Editing a nanobody against a molybdopterin-binding protein

The target is a molybdopterin-binding protein from Cytophagales, possibly just one domain of it.

Target sequence: MRILLVGLILIAGSAFSQKKNEPTKSFLITGEVKEEKKIKVEEFPNFRESALGDVVITNHLGEVKSQQKKLKGILLRDVLEKVEIKSESPKVISEYYIVCKATDGYTIVYSWNEVFNNPAGESIYLITSKEGVPVADLEESILMITPRDYKTGRRYLKGLTKIEIKRAN

Starting nanobody: QVQLQESGGGLVQAGGSLRLSCAASGNISSIKFVGWYRQAPGKEREFVAGIMRGVRMYADSVKGRFTISRDNAKNTVYLQMNSLKPEDTAVYYCAAGEDYDEPDYWGQGTQVTVSS

Backbone model:
């Protein structure tokens, strides 16, 4: 007479919560502006959304590090039109630049002319969704992507928290 | 080809406020200059406010009282006019183009009348 032993294996797994900063839900536009402005992710639907499709993120050598899929975004140009800079003349605008900072201190820079006086400004994005997941639910938080860069990784920013408008002089 | 249509004009007492809107056909985010001009009776048309390459500009007579903005998602340009004076009485025109000196596109205008 063979006894069938049915073993119940209890796997007690400890789910270690990886400590992480909370995702950004907003960013501050500050610096050489008449009034600072906080932009919340809930305001992103107020901007014209574009479908970017898939974007390859490379390192500085052109090696593929990731593929960001099914991206949608809004233009940095349109976001910056929500503030008024401290300039009364277009003649000095060539001296202005835009510093974008992440929660971890990663920093990228655009010139004002690159955004407003160059075809490049037609494709500098804040991401509204990735793979159907809206920005409010993304683990990476608010992303910035510049798909027309030769090497896309250097201006790939995760966790945007501040845009600072500065003047070189 | 861009077509512009102003709205929001009217009669207001001095010290009051009005908001003008300019609806554009087509995508105004690609247009280098958008702005507002005005023409009072017996005067030449004059610049009021504009946006050029992301920089907001104002005539000296309206600085601190008027605010220009645009909403590219709605293809609309706004002029918020506060602390209105009788000398602001004019037909207000929306304009767009390559430069504020010679805009390529003009609206038909909207009357603003400020009573004392």
């Amino acid at each position: 007479m063979r006894i069938l032993l049915v073993g119940l294996i209890l796997i007690a797994g400890s789910a270690f919560s990886q400590k992480k900063n909370e995702p950004t839900k907003s960013f501050l536009i500050t610096g050489e502006v008449k009034e600072e402005k906080k932009i919340k992710v809930e305001e992103f639907p107020n901007f014209r959304e574009s479908a970017l499709g898939d974007v390859v993120i490379t390192n500085h050598l052109g090696e593929v590090k990731s593929q960001q899929k099914k991206l949608k975004g809004i233009l940095l140009r349109d976001v910056l039109e929500k503030v008024e800079i401290k300039s009364e003349s277009p003649k000095v605008i060539s001296e202005y630049y835009i510093v974008c900072k992440a929660t971890d201190g990663y920093t990228i820079v655009y010139s004002w002319n690159e955004v407003f006086n160059n075809p490049a400004g037609e494709s500098i994005y804040l991401i509204t969704s990735k793979e159907g997941v809206p920005v409010a639910d993304l683990e990476e938080s608010i992303l910035m992507i510049t798909p027309r860069d030769y090497k896309t990784g250097r201006r790939y920013l995760k966790g945007l928290t501040k845009i600072e408008i500065k003047r070189a002089n | 080809q861009v077509q512009l249509q102003e709205s929001g004009g009217g009669l207001v007492q001095a010290g009051g406020s009005l908001r003008l809107s300019c609806a554009a056909s087509g995508n105004i985010s690609s247009i280098k200059f958008v702005g507002w001009y005005r023409q009072a009776p017996g005067k030449e048309r004059e610049f009021v406010a504009g946006i050029m390459r992301g920089v907001r500009m104002y005539a000296d007579s309206v600085k601190g009282r008027f605010t220009i903005s645009r909403d590219n998602a709605k293809n609309t340009v706004y002029l918020q006019m506060n602390s209105l004076k009788p000398e602001d009485t004019a037909v207000y025109y929306c304009a767009a183009g390559e430069d504020y000196d010679e805009p390529d596109y003009w609206g038909q205008g909207t009357q603003v009348t400020v009573s004392s």

The site combines helical target residues, including D78, E81, I93, W112 and F116, with loop residues such as F47, R48, E84, P90 and N117. Numbering is sequential along each chain and follows no antibody scheme. Every structure and every effect on binding here is computed, not measured. Each round edits the nanobody's CDR2 region and is compared with the parent sequence, meaning the best design so far.

1. If we introduce G54R, should we expect the binder to improve? The binder's G54 only grazes the target's W112 and F116. Result: No, expect a steep decline. The model cannot place the variant reliably, so its contacts are unknown. Arginine may be too large for a spot that held no side chain.

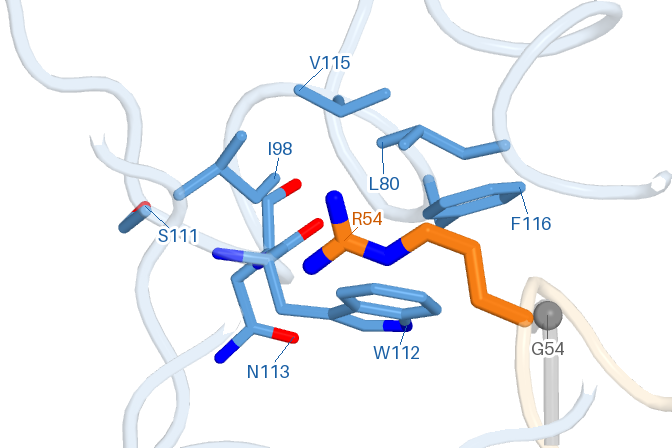
G54R laid onto the parent's pose near target S111, W112, N113 and F116, with the old residue gray, the new one orange and the target blue. Throughout, dashed lines are the polar contacts of just the one model drawn; the text goes by what most predictions agree on, which may be fewer bonds.

2. Is Y58V a good or bad idea for binding? The binder's Y58 makes only marginal contact with target E84. Result: Bad idea; predicted binding drops sharply, and no dependable pose emerges. So faint a contact hardly explains the loss, but the tyrosine may support the nanobody's own structure.

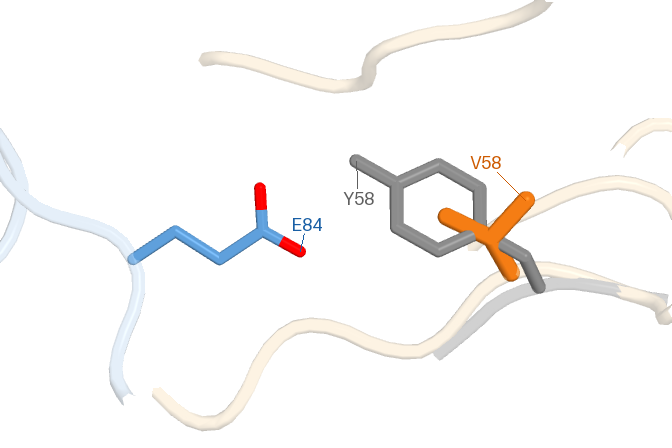
Y58V laid onto the parent's pose, with target E84.

3. In the model, does G54Y tighten or loosen the complex? This puts an aromatic ring where the binder's glycine brushes target W112 and F116. Result: It greatly loosens the modelled complex, leaving the binder's position uncertain. Aromatic neighbours can welcome another ring, but there is probably no room for one here.

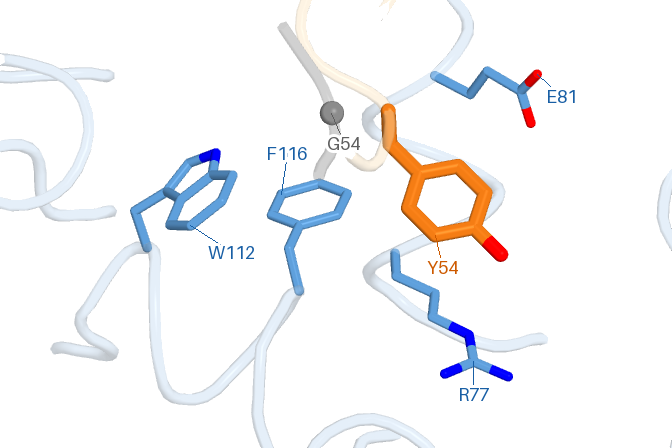
G54Y with target R77, E81, W112 and F116.

4. Should we expect M57F to improve the binder? Its M57 rests against target P90. Result: Yes, improvement is expected, and M57F enters the parent sequence. F57 keeps the P90 contact. Elsewhere, binder R53 gains contact with target I93, while binder R56 loses a hydrogen bond to the backbone of target V83. A flat, rigid ring plausibly suits the proline better than flexible methionine does.

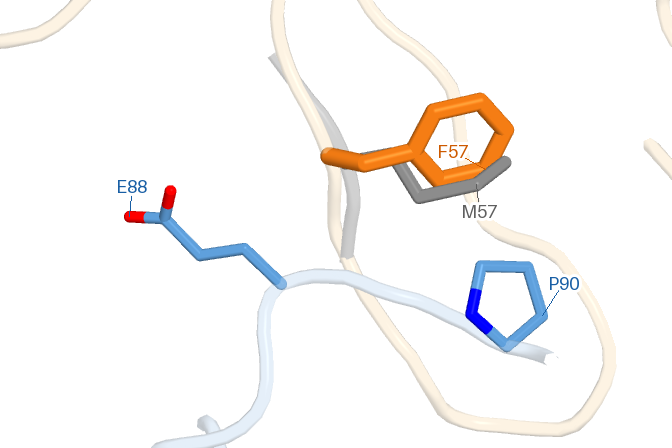
M57F with target E88 and P90.

5. What about I51N: good idea or bad? The binder's I51 just reaches target E81. Result: Bad idea; predicted affinity falls a long way, even though N51 forms a hydrogen bond to E81. This isoleucine usually faces into a nanobody's fold, so losing its hydrophobic bulk may cost more than the bond returns.

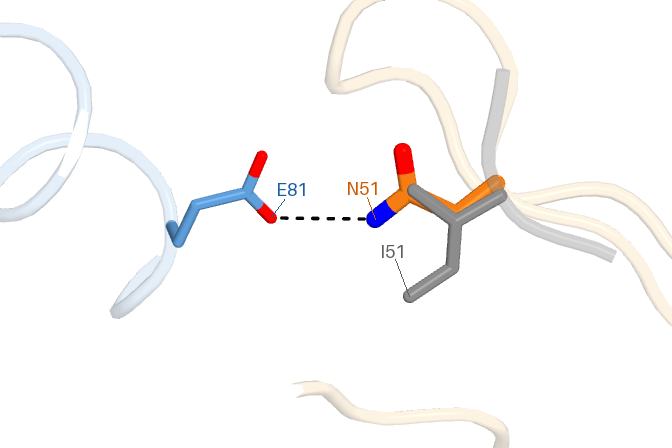
I51N with target E81.

6. Does G54D tighten or loosen the modelled complex? In the current parent, G54 lightly touches target E81, W112 and F116. Result: It loosens the prediction severely, with no trustworthy pose. Repulsion from E81 could contribute, but positive and neutral replacements also fail, which points toward a problem of space or backbone shape.

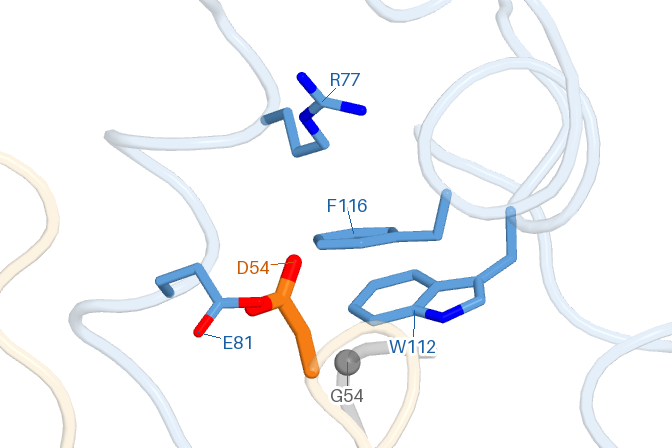
G54D laid onto the parent's pose, with target R77, E81, W112 and F116.

7. If we introduce Y58N, should the binder improve? The tyrosine being replaced sits at the edge of contact with target E84. Result: No, expect a large decline. N58 makes no lasting contact with the target, and binder R53 loses its contact with target I93. With both valine and asparagine faring poorly, the large ring may be helping to hold CDR2 in shape.

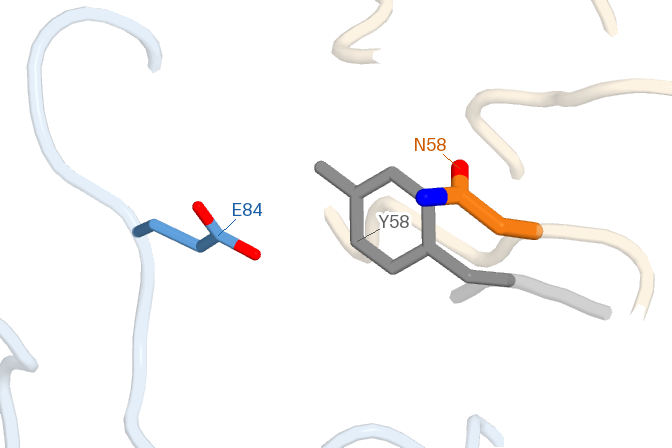
Y58N with target E84.

8. Is G54S a good move for binding? It adds a small polar side chain where the binder's glycine skims target E81, W112 and F116. Result: No; predicted binding drops heavily, and the model finds no convincing placement. Even a small side chain seems to crowd the site or disturb the loop.

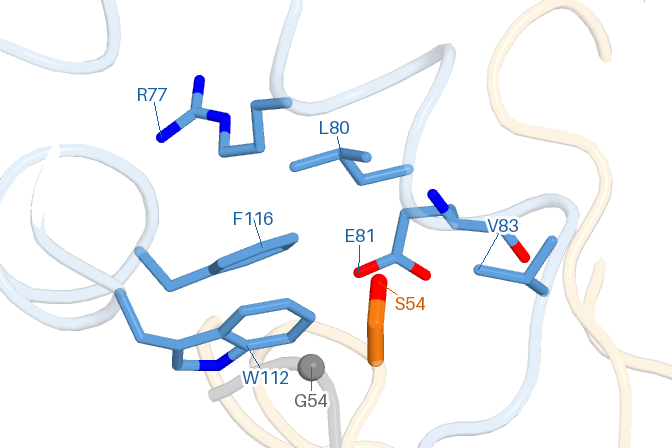
G54S laid onto the parent's pose, with target R77, L80, E81, V83, W112 and F116.

9. In the model, does R53G tighten or loosen the complex? The binder's R53 lies against target I93 and N117, hydrogen bonds to N117, and uses its backbone to bond to W112. Result: It loosens the modelled complex greatly, and the pose becomes unreliable. Glycine removes the side chain's contact surface and may leave the backbone too mobile to hold the W112 bond.

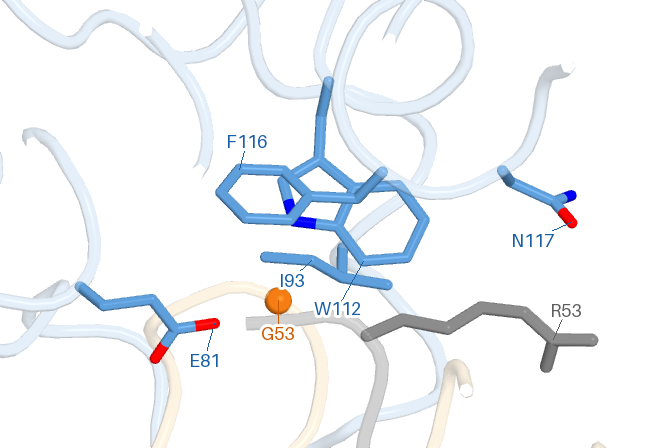
R53G with target E81, I93, W112, F116 and N117.

10. Should we expect a better binder from R56N? Its R56 lies along target E84, forms a salt bridge with it, and hydrogen bonds to the backbone of E81. Result: No, expect a much weaker one, with no well-defined pose. Short, neutral asparagine cannot form the salt bridge and probably cannot span both partners.

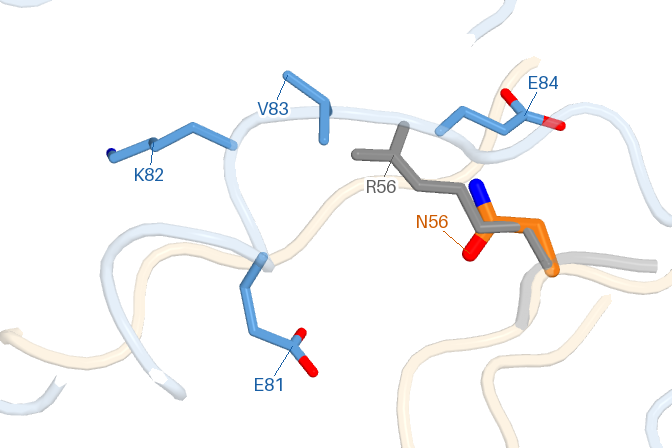
R56N laid onto the parent's pose, with target E81, K82, V83 and E84.

11. Good idea or bad: I51Q? A longer polar side chain replaces the isoleucine that grazes target E81. Result: Bad idea; predicted binding falls sharply. Q51 hydrogen bonds to E81, and binder R56 regains its bond to the backbone of target V83. However, binder R53 loses target I93, and binder R70 loses its salt bridge with E81. As with asparagine, the new bond apparently cannot make up for the missing hydrophobic support.

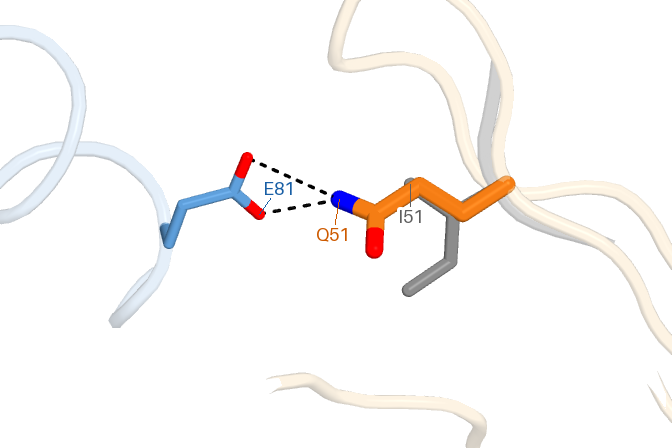
I51Q with target E81.

12. Does R56L tighten or loosen the modelled complex? Leucine replaces the arginine that pairs with target E84 and bonds to the backbone of E81. Result: It loosens the prediction drastically, and the binder cannot be placed with confidence. Leucine offers bulk but neither charge nor a side-chain hydrogen bond donor, a likely mismatch for this acidic patch.

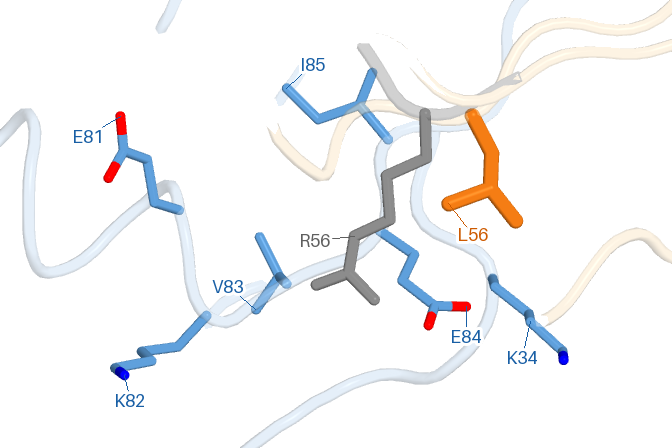
R56L with target K34, E81, K82, V83, E84 and I85.

13. If we introduce V55H, should we expect improvement? In the parent, the binder's V55 nestles among target I85, E88, S89, P90 and I93. Result: No, expect a major decline, with no reliable pose. Histidine is larger and more polar, and probably fits poorly in this snug, partly hydrophobic space.

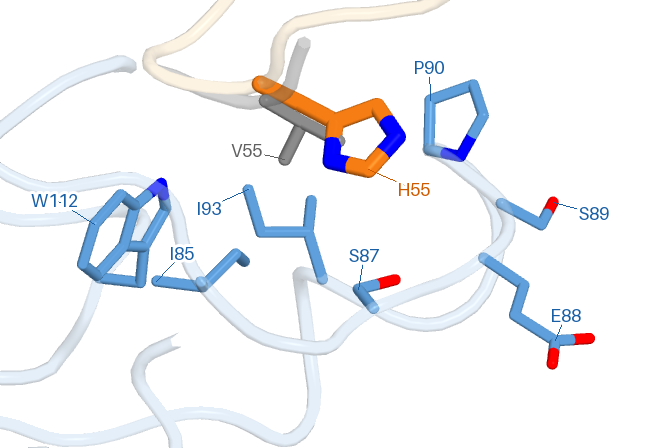
V55H with target I85, S87, E88, S89, P90, I93 and W112.

14. How about G54A: good or bad for binding? It adds only a methyl group to the glycine that brushes target E81, W112 and F116. Result: Bad; predicted affinity drops steeply, and the pose is again uncertain. Since even alanine fails, the position likely needs glycine's minimal size, its freedom to bend the backbone, or both.

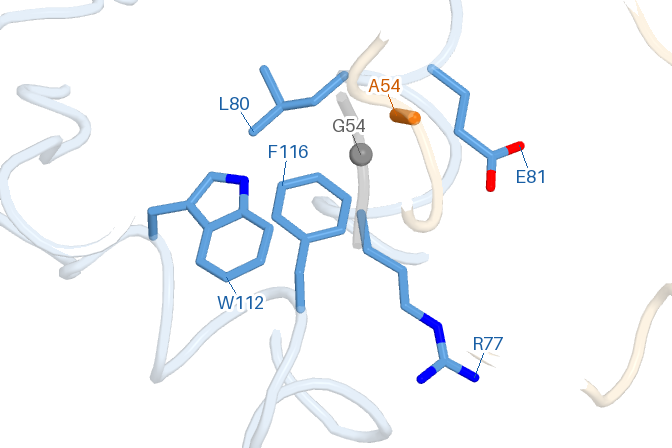
G54A with target R77, L80, E81, W112 and F116.

15. In the model, does R53Y tighten or loosen the complex? The binder's arginine contacts target I93 and N117, with a hydrogen bond to N117 and another from its backbone to W112. Result: It tightens the modelled complex, and R53Y joins M57F in the parent sequence. Y53 keeps both side-chain contacts and the W112 bond, but gives up the hydrogen bond to N117. Taken with the glycine result, this suggests that covering the surface matters more here than positive charge.

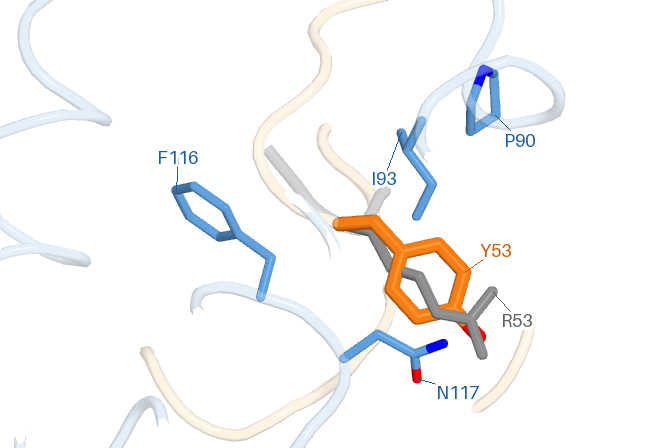
R53Y with target P90, I93, F116 and N117.

16. Should we expect R56K to improve the binder? It preserves the positive charge of R56, which forms a salt bridge with target E84 and bonds to the backbone of E81. Result: No, expect a decline, though a milder one than with asparagine or leucine. K56 keeps the E81 bond and still lies against E84, but the salt bridge is gone. Arginine's broad, branched tip probably serves both partners at once more easily.

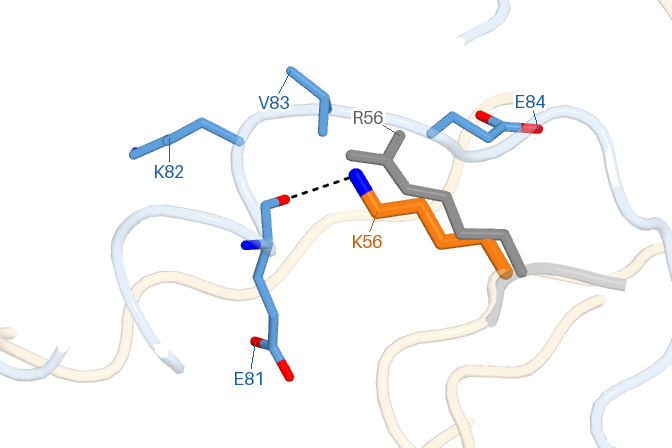
R56K with target E81, K82, V83 and E84.

The best design overall carries R53Y/M57F. It is predicted to bind far better than the starting nanobody, although confidence in its interface is only moderate.

Final sequence: QVQLQESGGGLVQAGGSLRLSCAASGNISSIKFVGWYRQAPGKEREFVAGIMYGVRFYADSVKGRFTISRDNAKNTVYLQMNSLKPEDTAVYYCAAGEDYDEPDYWGQGTQVTVSS

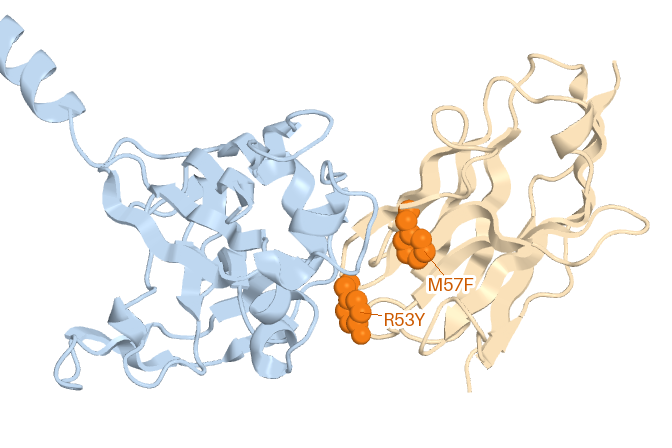
The final complex, with the target pale blue, the binder pale orange and the changed side chains Y53 and F57 as orange spheres.

What does this target want from a binder? The predictions favor a precisely fitted CDR2, with aromatic residues at binder position 53, against target I93 and N117, and at 57, against target P90. Between them they favor glycine at 54, compact valine at 55 beside the target's E88 to P90 stretch, and arginine at 56 to engage both E84 and the E81 backbone. Binder I51 and Y58 are worth keeping despite their faint contacts, probably because they support the loop.

Other modelled contacts surround this core, though no edit tests them. Binder K63 and R70 form salt bridges with target E88 and E81, respectively. Binder N27 hydrogen bonds to target R48, N72 bonds to R48 and D78, and A73 rests on F47.

The predictions argue against adding a side chain at 54, removing the one at 53, putting histidine at 55, shrinking Y58 or replacing R56, even with lysine. They also disfavor trading hydrophobic I51 for a polar residue, even when that gains a hydrogen bond to the target.